The target is secondary thiamine-phosphate synthase enzyme from Archaeoglobales.

Target sequence: MIKVVEVELDTNEMADITDEVRRFVKESGKDEGAVLVFSKGSTGAVTTIEYEPGLKKDFPRVMERIAPYDDYYEHHKTWGDDNGSSHVKSAIVGTSLVVPFKNGELLLGTWQQIVVINFDTRRRRREVILQLLQAL

Starting nanobody, numbered sequentially along the chain: QVQLQESGGGLVQAGGSLRLSCAASGSISSMDNIGWYRQAPGKEREQVAGIVSKRIRVYADSVKGRFTISRDNDTVYLQMNSLKPEDTAVYYCAATPKDPSDPNKEKDYWGQGTQVTVSS

In silico complex, binder last:
């Protein structure tokens, strides 16, 4: 069972998709298993964070210190674009996670939301793939 | 209560296109997860596409890249391109109330359906 979530995001913007993952589990009719959450592309990412105003500001600020936009990247020489920092940020955060569920409920912590992030230098329509993983 | 009315179904050859419309009798802005389901004879109903919020859309894997859901005011559209015989089904518009305090918040509203037939 596979579903695609499309999310429109500005540069460094994140969206909470936890409810979409919960709905996906509910629609599966399964009591237990895991969900693969995969951010398609090399300039997007998926992770968990507490989705609150402070961290939504802190996260992109810290990522900018790690991989500044205004830095030298060999990537720009190969492709003639300016998004070397975007690729590096995506690779650091990661593009997939697996969330277990039991009794039809995601096994998330109270302050833990599933977010998709756009690191590209422009607004993107990001694709997140939800795939049901079941034990046989 | 909101009433949903589908239109735009019909017969089309494989590889062709159709555009379905779903008009709401009330304000569609009061609804969440507005979208399209389909049911072929002898099959279970499946979600095809949905608008979850201004920024978030969902698609079944089988239609991703071929179908596009969009919204203009109180009308939701499903643009269906590169149609296949497997897309033959009755297509239903459905929505869920947005207000969490609404006593009907967990009830879906359904249209009556529109037939789509894709011939080979």
């Amino acid at each position: 069972m596979i579903k695609v979530v499309e999310v429109e995001l500005d540069t460094n913007e994140m969206a909470d998709i936890t409810d979409e993952v919960r709905r996906f589990v509910k629609e599966s009719g399964k009591d237990e298993g895991a969900v693969l959450v995969f951010s398609k592309g090399s300039t997007g990412a998926v992770t968990t964070i507490e989705y609150e105003p402070g961290l939504k500001k802190d996260f992109p600020r810290v990522m900018e210190r790690i991989a500044p936009y205004d830095d030298y990247y060999e990537h720009h020489k190969t492709w003639g674009d300016d998004n070397g920092s975007s690729h590096v940020k995506s690779a650091i955060v990661g593009t997939s996670l697996v969330v277990p569920f039991k009794n039809g409920e995601l096994l998330l912590g109270t302050w833990q939301q599933i977010v998709v992030i756009n690191f590209d230098t422009r607004r993107r329509r990001r694709e997140v793939i939800l795939q049901l993983l079941q034990a046989l | 209560q909101v009433q949903l009315q589908e239109s735009g179904g019909g017969l089309v050859q494989a590889g062709g296109s159709l555009r379905l419309s779903c008009a709401a009798s009330g304000s569609i802005s009061s609804m969440d997860n507005i979208g399209w389901y389909r049911q072929a004879p002898g099959k279970e109903r499946e979600q095809v596409a949905g608008i979850v919020s201004k920024r978030i859309r969902v698609y079944a894997d089988s239609v991703k890249g071929r179908f596009t859901i969009s919204r203009d005011n109180d009308t939701v559209y499903l643009q269906m391109n590169s149609l296949k015989p497997e897309d033959t089904a009755v297509y239903y518009c459905a929505a869920t109330p947005k207000d969490p305090s609404d006593p009907n918040k967990e009830k879906d509203y359904w249209g009556q359906g529109t037939q789509v037939t894709v011939s080979s």

All structures and outcomes here are computed by a model, not measured, and real binding may differ.

## Mutant 1

What do T96I, N104R and E106D do to the starting nanobody, our first reference?

Prediction: Together they are harmless, and the reference stays. T96 only grazes target R23, and none of the new CDR3 residues holds a steady contact. Binder N33 stops packing against target R23, at no evident cost.

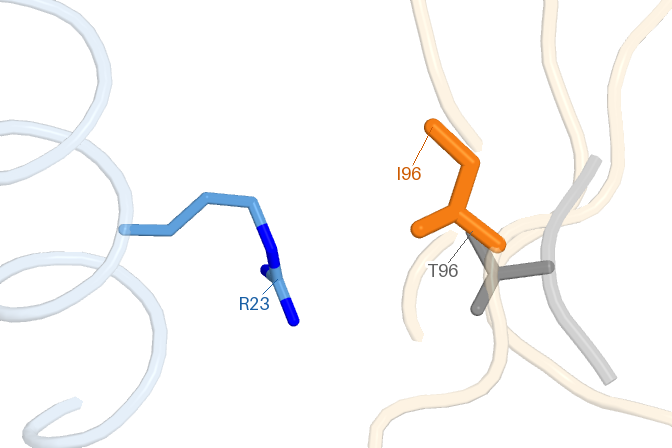
T96I beside target R23, with the old side chain gray, the new one orange and target residues blue. Dashes in these pictures mark polar contacts in a single prediction; the text follows the consensus of the predictions, so the two can differ.

## Mutant 2

What if N104R is paired with V52S in CDR2?

Prediction: This mutant scores above the reference and replaces it. Serine packs less against target E20 than valine did, and R104 has no steady partner. Binder R55 loses its bonds to target E8 and E13, while framework Y37 gains packing and a hydrogen bond with target E27. A small polar residue may suit the acidic E20, though V52S is not tested alone.

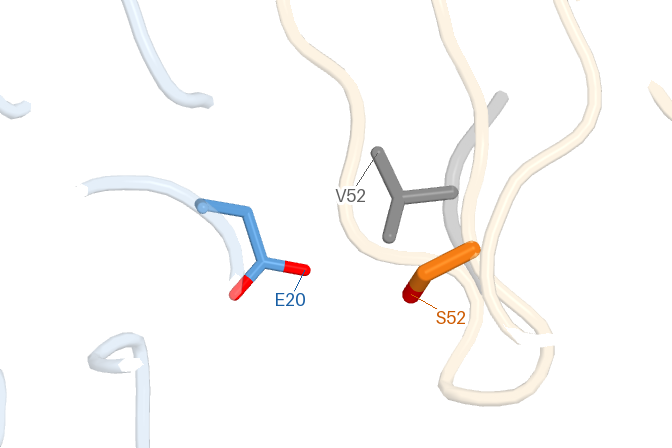
V52S beside target E20.

## Mutant 3

How do N33Y, R55G and D108W fare?

Prediction: The modelled interaction gets stronger, and all three are kept. Y33 lies against target R23 as asparagine did, R55 had no steady contact left to lose, and W108 gives up only a glancing touch of target K26. Binder R57 gains a salt bridge to target E6, which may contribute.

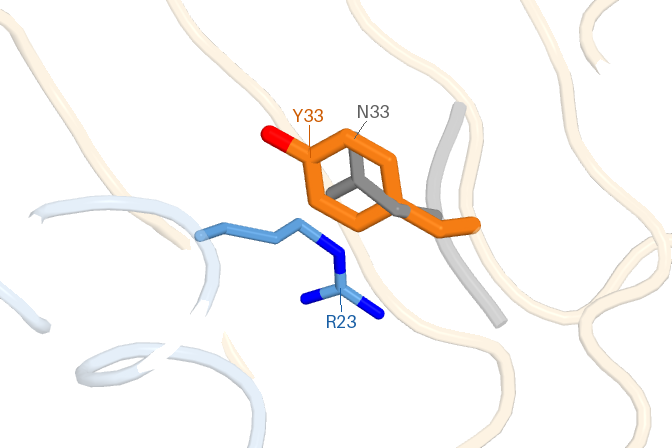
N33Y beside target R23.

## Mutant 4

What follows from V58T and E106D?

Prediction: The mutant scores level with the reference and is set aside. Threonine, a polar counterpart of valine, keeps the packing on target K3 but not E20. The shorter D106 loses a salt bridge to target K26. Neither lost contact seems essential.

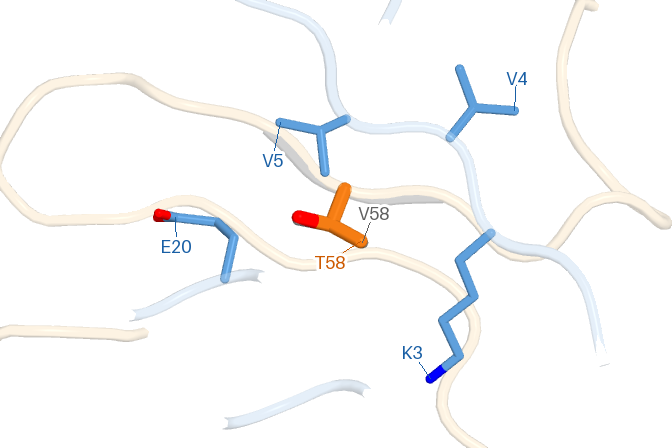
V58T with target K3, V4, V5 and E20.

## Mutant 5

And if E106D comes with P97V and W108I?

Prediction: There is no clear gain or loss, so the reference stands. Binder positions 97 and 108 have no steady contact before or after. The bridge to target K26 goes again, perhaps offset as binder D32 moves away from the like-charged target D19.

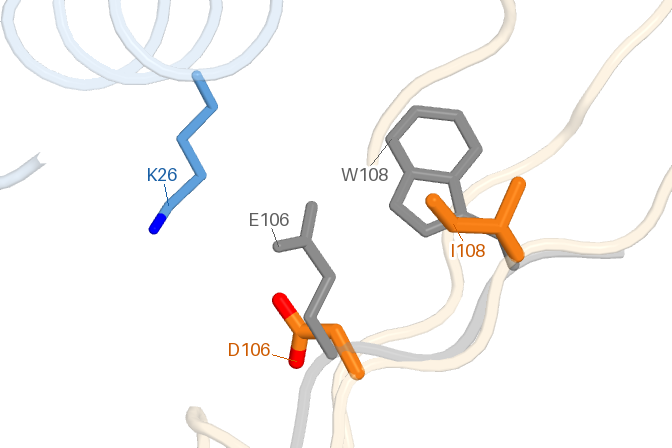
E106D and W108I, with target K26.

## Mutant 6

What happens with R57G, V58Y and K98R?

Prediction: The loss is large, and the model finds no reliable placement for the mutant. In the reference, R57 meets target E6 through a backbone hydrogen bond, packing and a salt bridge, while V58 rests on target K3 and E20. Flexible glycine and bulky tyrosine could each unsettle this strand pairing. K98 had no steady contact.

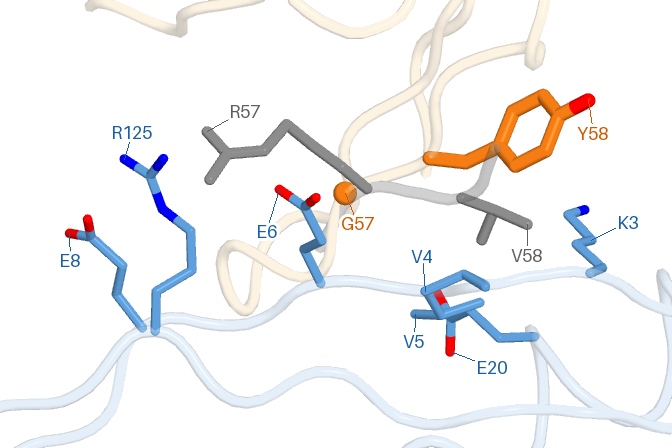
R57G and V58Y with target K3, V4, V5, E6, E8, E20 and R125.

## Mutant 7

What about P97V and E106D with M31I?

Prediction: This combination is helpful and becomes the reference. None of the new residues steadily touches the target, and the bridge to target K26 is lost, so contacts do not explain the gain. Comparison with mutant 5 points to M31I, to keeping W108, or to both.

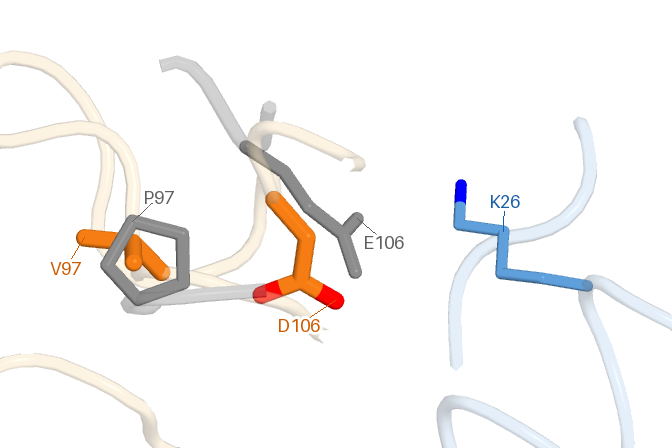
E106D and P97V, with target K26.

## Mutant 8

How does the nanobody respond to Y33D, I56K and R104Y?

Prediction: It scores far below the reference, with no dependable bound arrangement. Y33 had packed against target R23, I56 against target V7 and E20, and R104 against target R22. Putting a charge against the hydrophobic V7 is a plausible cause, but all three contacts are altered at once.

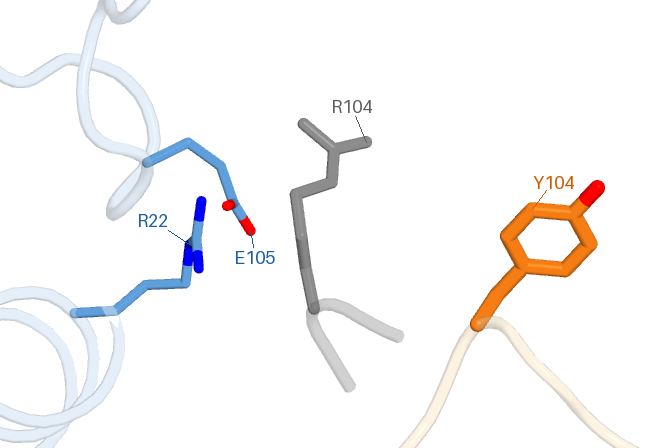
R104Y overlaid on the reference pose, with target R22 and E105.

## Mutant 9

Where do Y33W, I56V and R57Y lead?

Prediction: They lead to a large loss. W33 still lies on target R23, and V56 adds target V5 and I17 to its neighbours. Y57 keeps the backbone bond to target E6 but cannot form the salt bridge, and binder Y37 lets go of target E27. New contacts evidently need not mean a better fit.

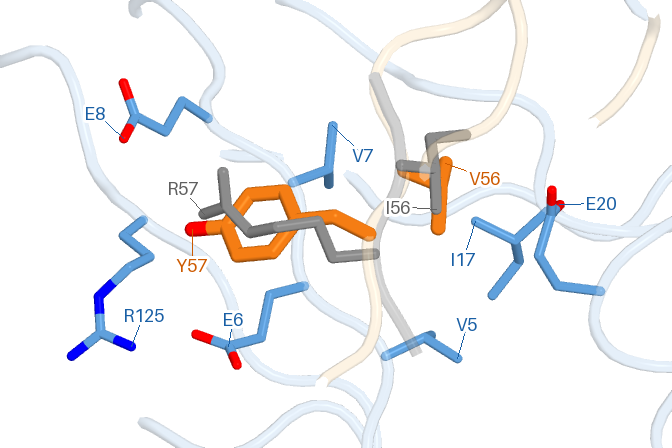
I56V and R57Y with target V5, E6, V7, E8, I17, E20 and R125.

## Mutant 10

What is the effect of Y33E, V58I and K98P?

Prediction: The modelled interaction gets weaker. E33 forms a salt bridge with target R23 but sits near the like-charged target E20. I58 trades packing on target E20 for V5. Proline removes the salt bridge K98 now makes with target D19, so the charge changes may be unfavorable overall.

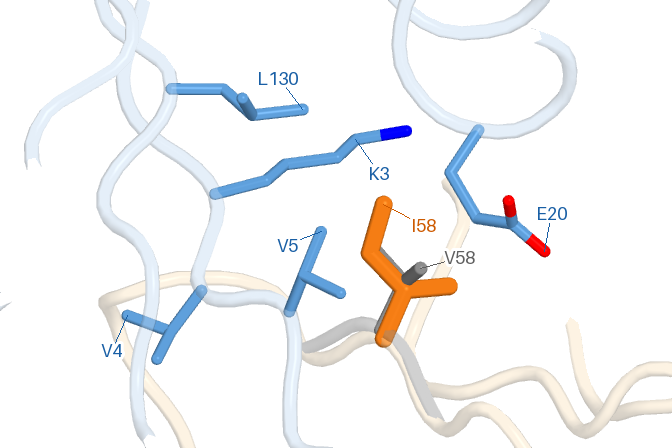
V58I with target K3, V4, V5, E20 and L130.

## Mutant 11

How do D32Y, Y33N and W108N compare with the reference?

Prediction: The mutant is expected to bind worse. Y32 ends the repulsion from target D19 but also the salt bridge to target R23, which may matter more. N33 still packs against that arginine, and N108 loses a light touch on target E27.

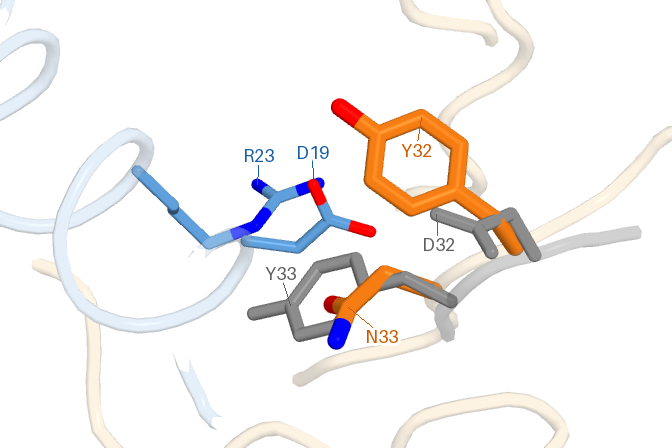
D32Y and Y33N with target D19 and R23.

## Mutant 12

What does Y33E do alongside T96F and V97I?

Prediction: The set is harmful. E33 again bridges to target R23, while F96 loses threonine's faint contact with it and I97, like valine, has no steady partner. The contacts give no clear cause, but the added salt bridge does not secure a gain.

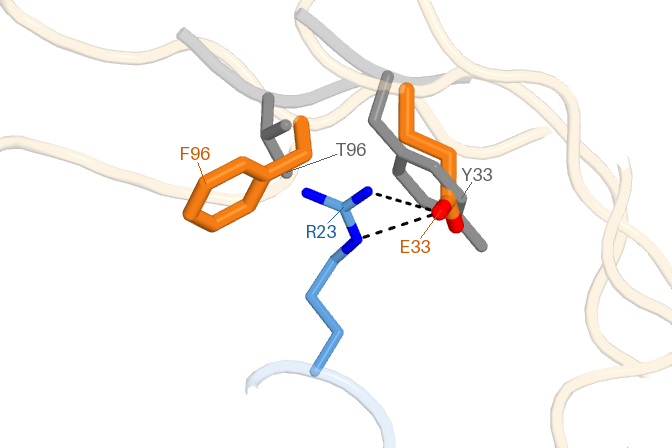
Y33E and T96F with target R23.

## Mutant 13

What comes of Y33A, I34L and T96I?

Prediction: The mutant is expected to bind better and becomes the reference. A33 only brushes target R23, I96 now packs against it, and position 34 stays out of contact. Binder R104 and D106 gain bonds to target R22, and Q47 replaces Y37 in hydrogen bonding to target E27. I96 made no steady contact beside N33 in mutant 1, so alanine may leave it room.

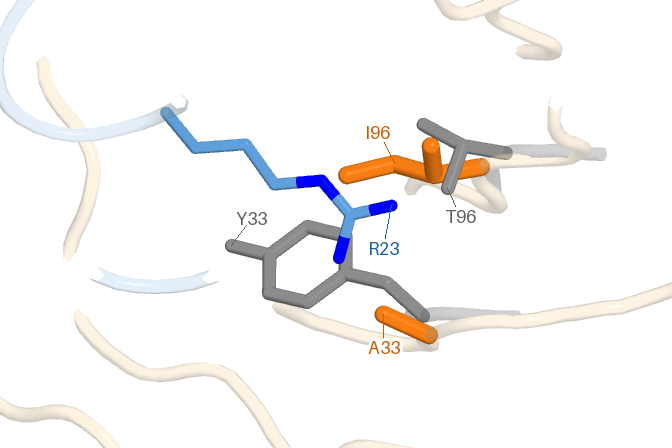
Y33A and T96I with target R23.

## Mutant 14

How do Y59N, P103F and R104T perform?

Prediction: They score below the reference. N59 keeps the backbone bond to target V4 but loses the ring's packing on target E6, a possible cause. At target R22 little changes: position 103 still grazes it and position 104 keeps its backbone hydrogen bond.

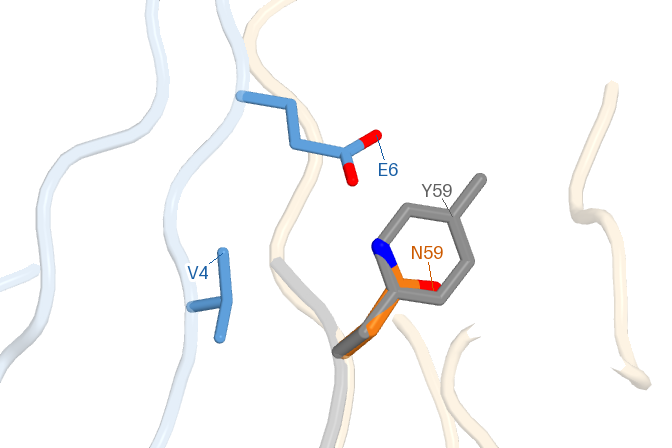
Y59N with target V4 and E6.

## Mutant 15

What do A33S, R57K and D106Q bring?

Prediction: They bring a loss. Like alanine, S33 hardly meets target R23. K57 keeps the charge and backbone bond but stops packing on target E6. Neutral Q106 exchanges salt bridges to target R22 and R23 for a hydrogen bond to R23. Even similar side chains may be poor stand-ins here.

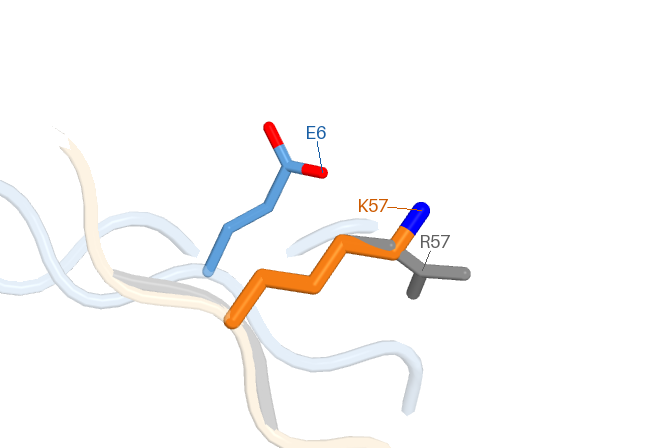
R57K beside target E6.

## Mutant 16

What results from D32W, V58I and Y59V?

Prediction: The modelled interaction gets much weaker. W32 spreads over target D19, E20 and R23 but forfeits the salt bridge. I58 again swaps target E20 for V5, and V59 loses the packing on target E6. Binder R104 and D106 also lose their bonds to target R22, suggesting that the added bulk displaces CDR3.

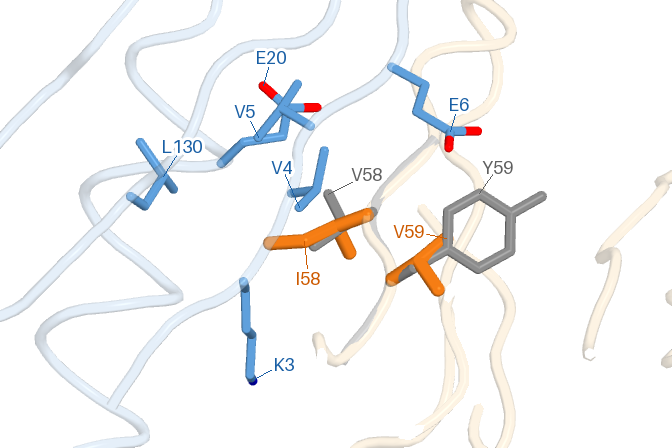
V58I and Y59V with target K3, V4, V5, E6, E20 and L130.

## Mutant 17

What happens with R57L, Y59L and D106N?

Prediction: The set is very harmful. Both leucines keep their backbone bonds and pack on target E6, but position 57 loses its positive charge. N106 gives up the salt bridges to target R22 and R23. Packing alone apparently cannot replace complementary charge.

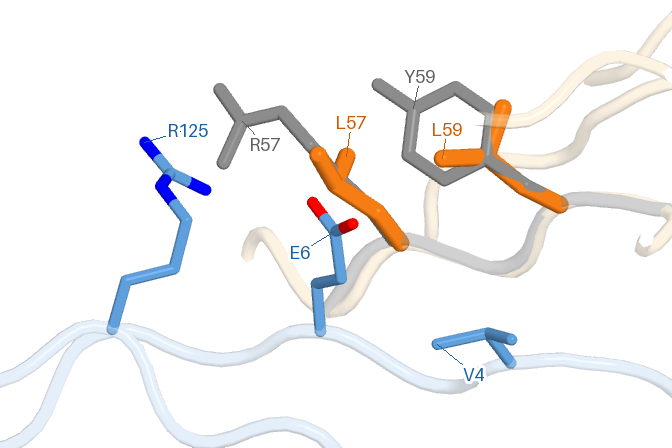
R57L and Y59L with target V4, E6 and R125.

## What the target wants

Mutant 13 is the best design overall, predicted to bind far better than the start. It carries M31I, N33A, I34L, V52S, R55G, T96I, P97V, N104R, E106D and D108W.

Final sequence: QVQLQESGGGLVQAGGSLRLSCAASGSISSIDALGWYRQAPGKEREQVAGISSKGIRVYADSVKGRFTISRDNDTVYLQMNSLKPEDTAVYYCAAIVKDPSDPRKDKWYWGQGTQVTVSS

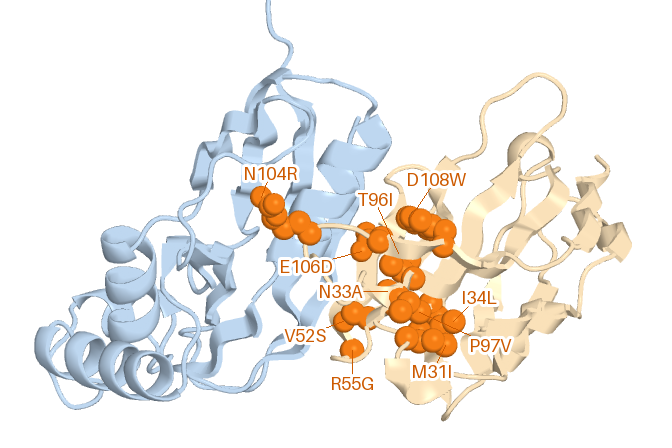
The final complex, with the target pale blue, the binder pale orange and side chains that differ from the start as orange spheres.

The predictions favor a binder that pairs with the target's edge strand, with backbone bonds from binder R57, Y59 and D61 to target E6, V4 and I2. Along it they favor hydrophobic I56 against target V7, compact valine or threonine at 58, arginine at 57 and tyrosine at 59. Framework K64 supplies positive charge for target E6 and E127, and Q47 hydrogen bonds to target K3 and E27.

At the neighbouring helix, they favor acidic binder D32 and D106 facing target R22 and R23, and basic K98 facing target D19. Small A33 combined with hydrophobic I96 appears to suit target R23.

The changes to avoid are replacing binder I56, R57 or Y59, putting an acid at 33, and removing the charges at 32, 98 or 106. Each appears only in mutants predicted to bind worse, though always with other substitutions, so individual blame remains an inference.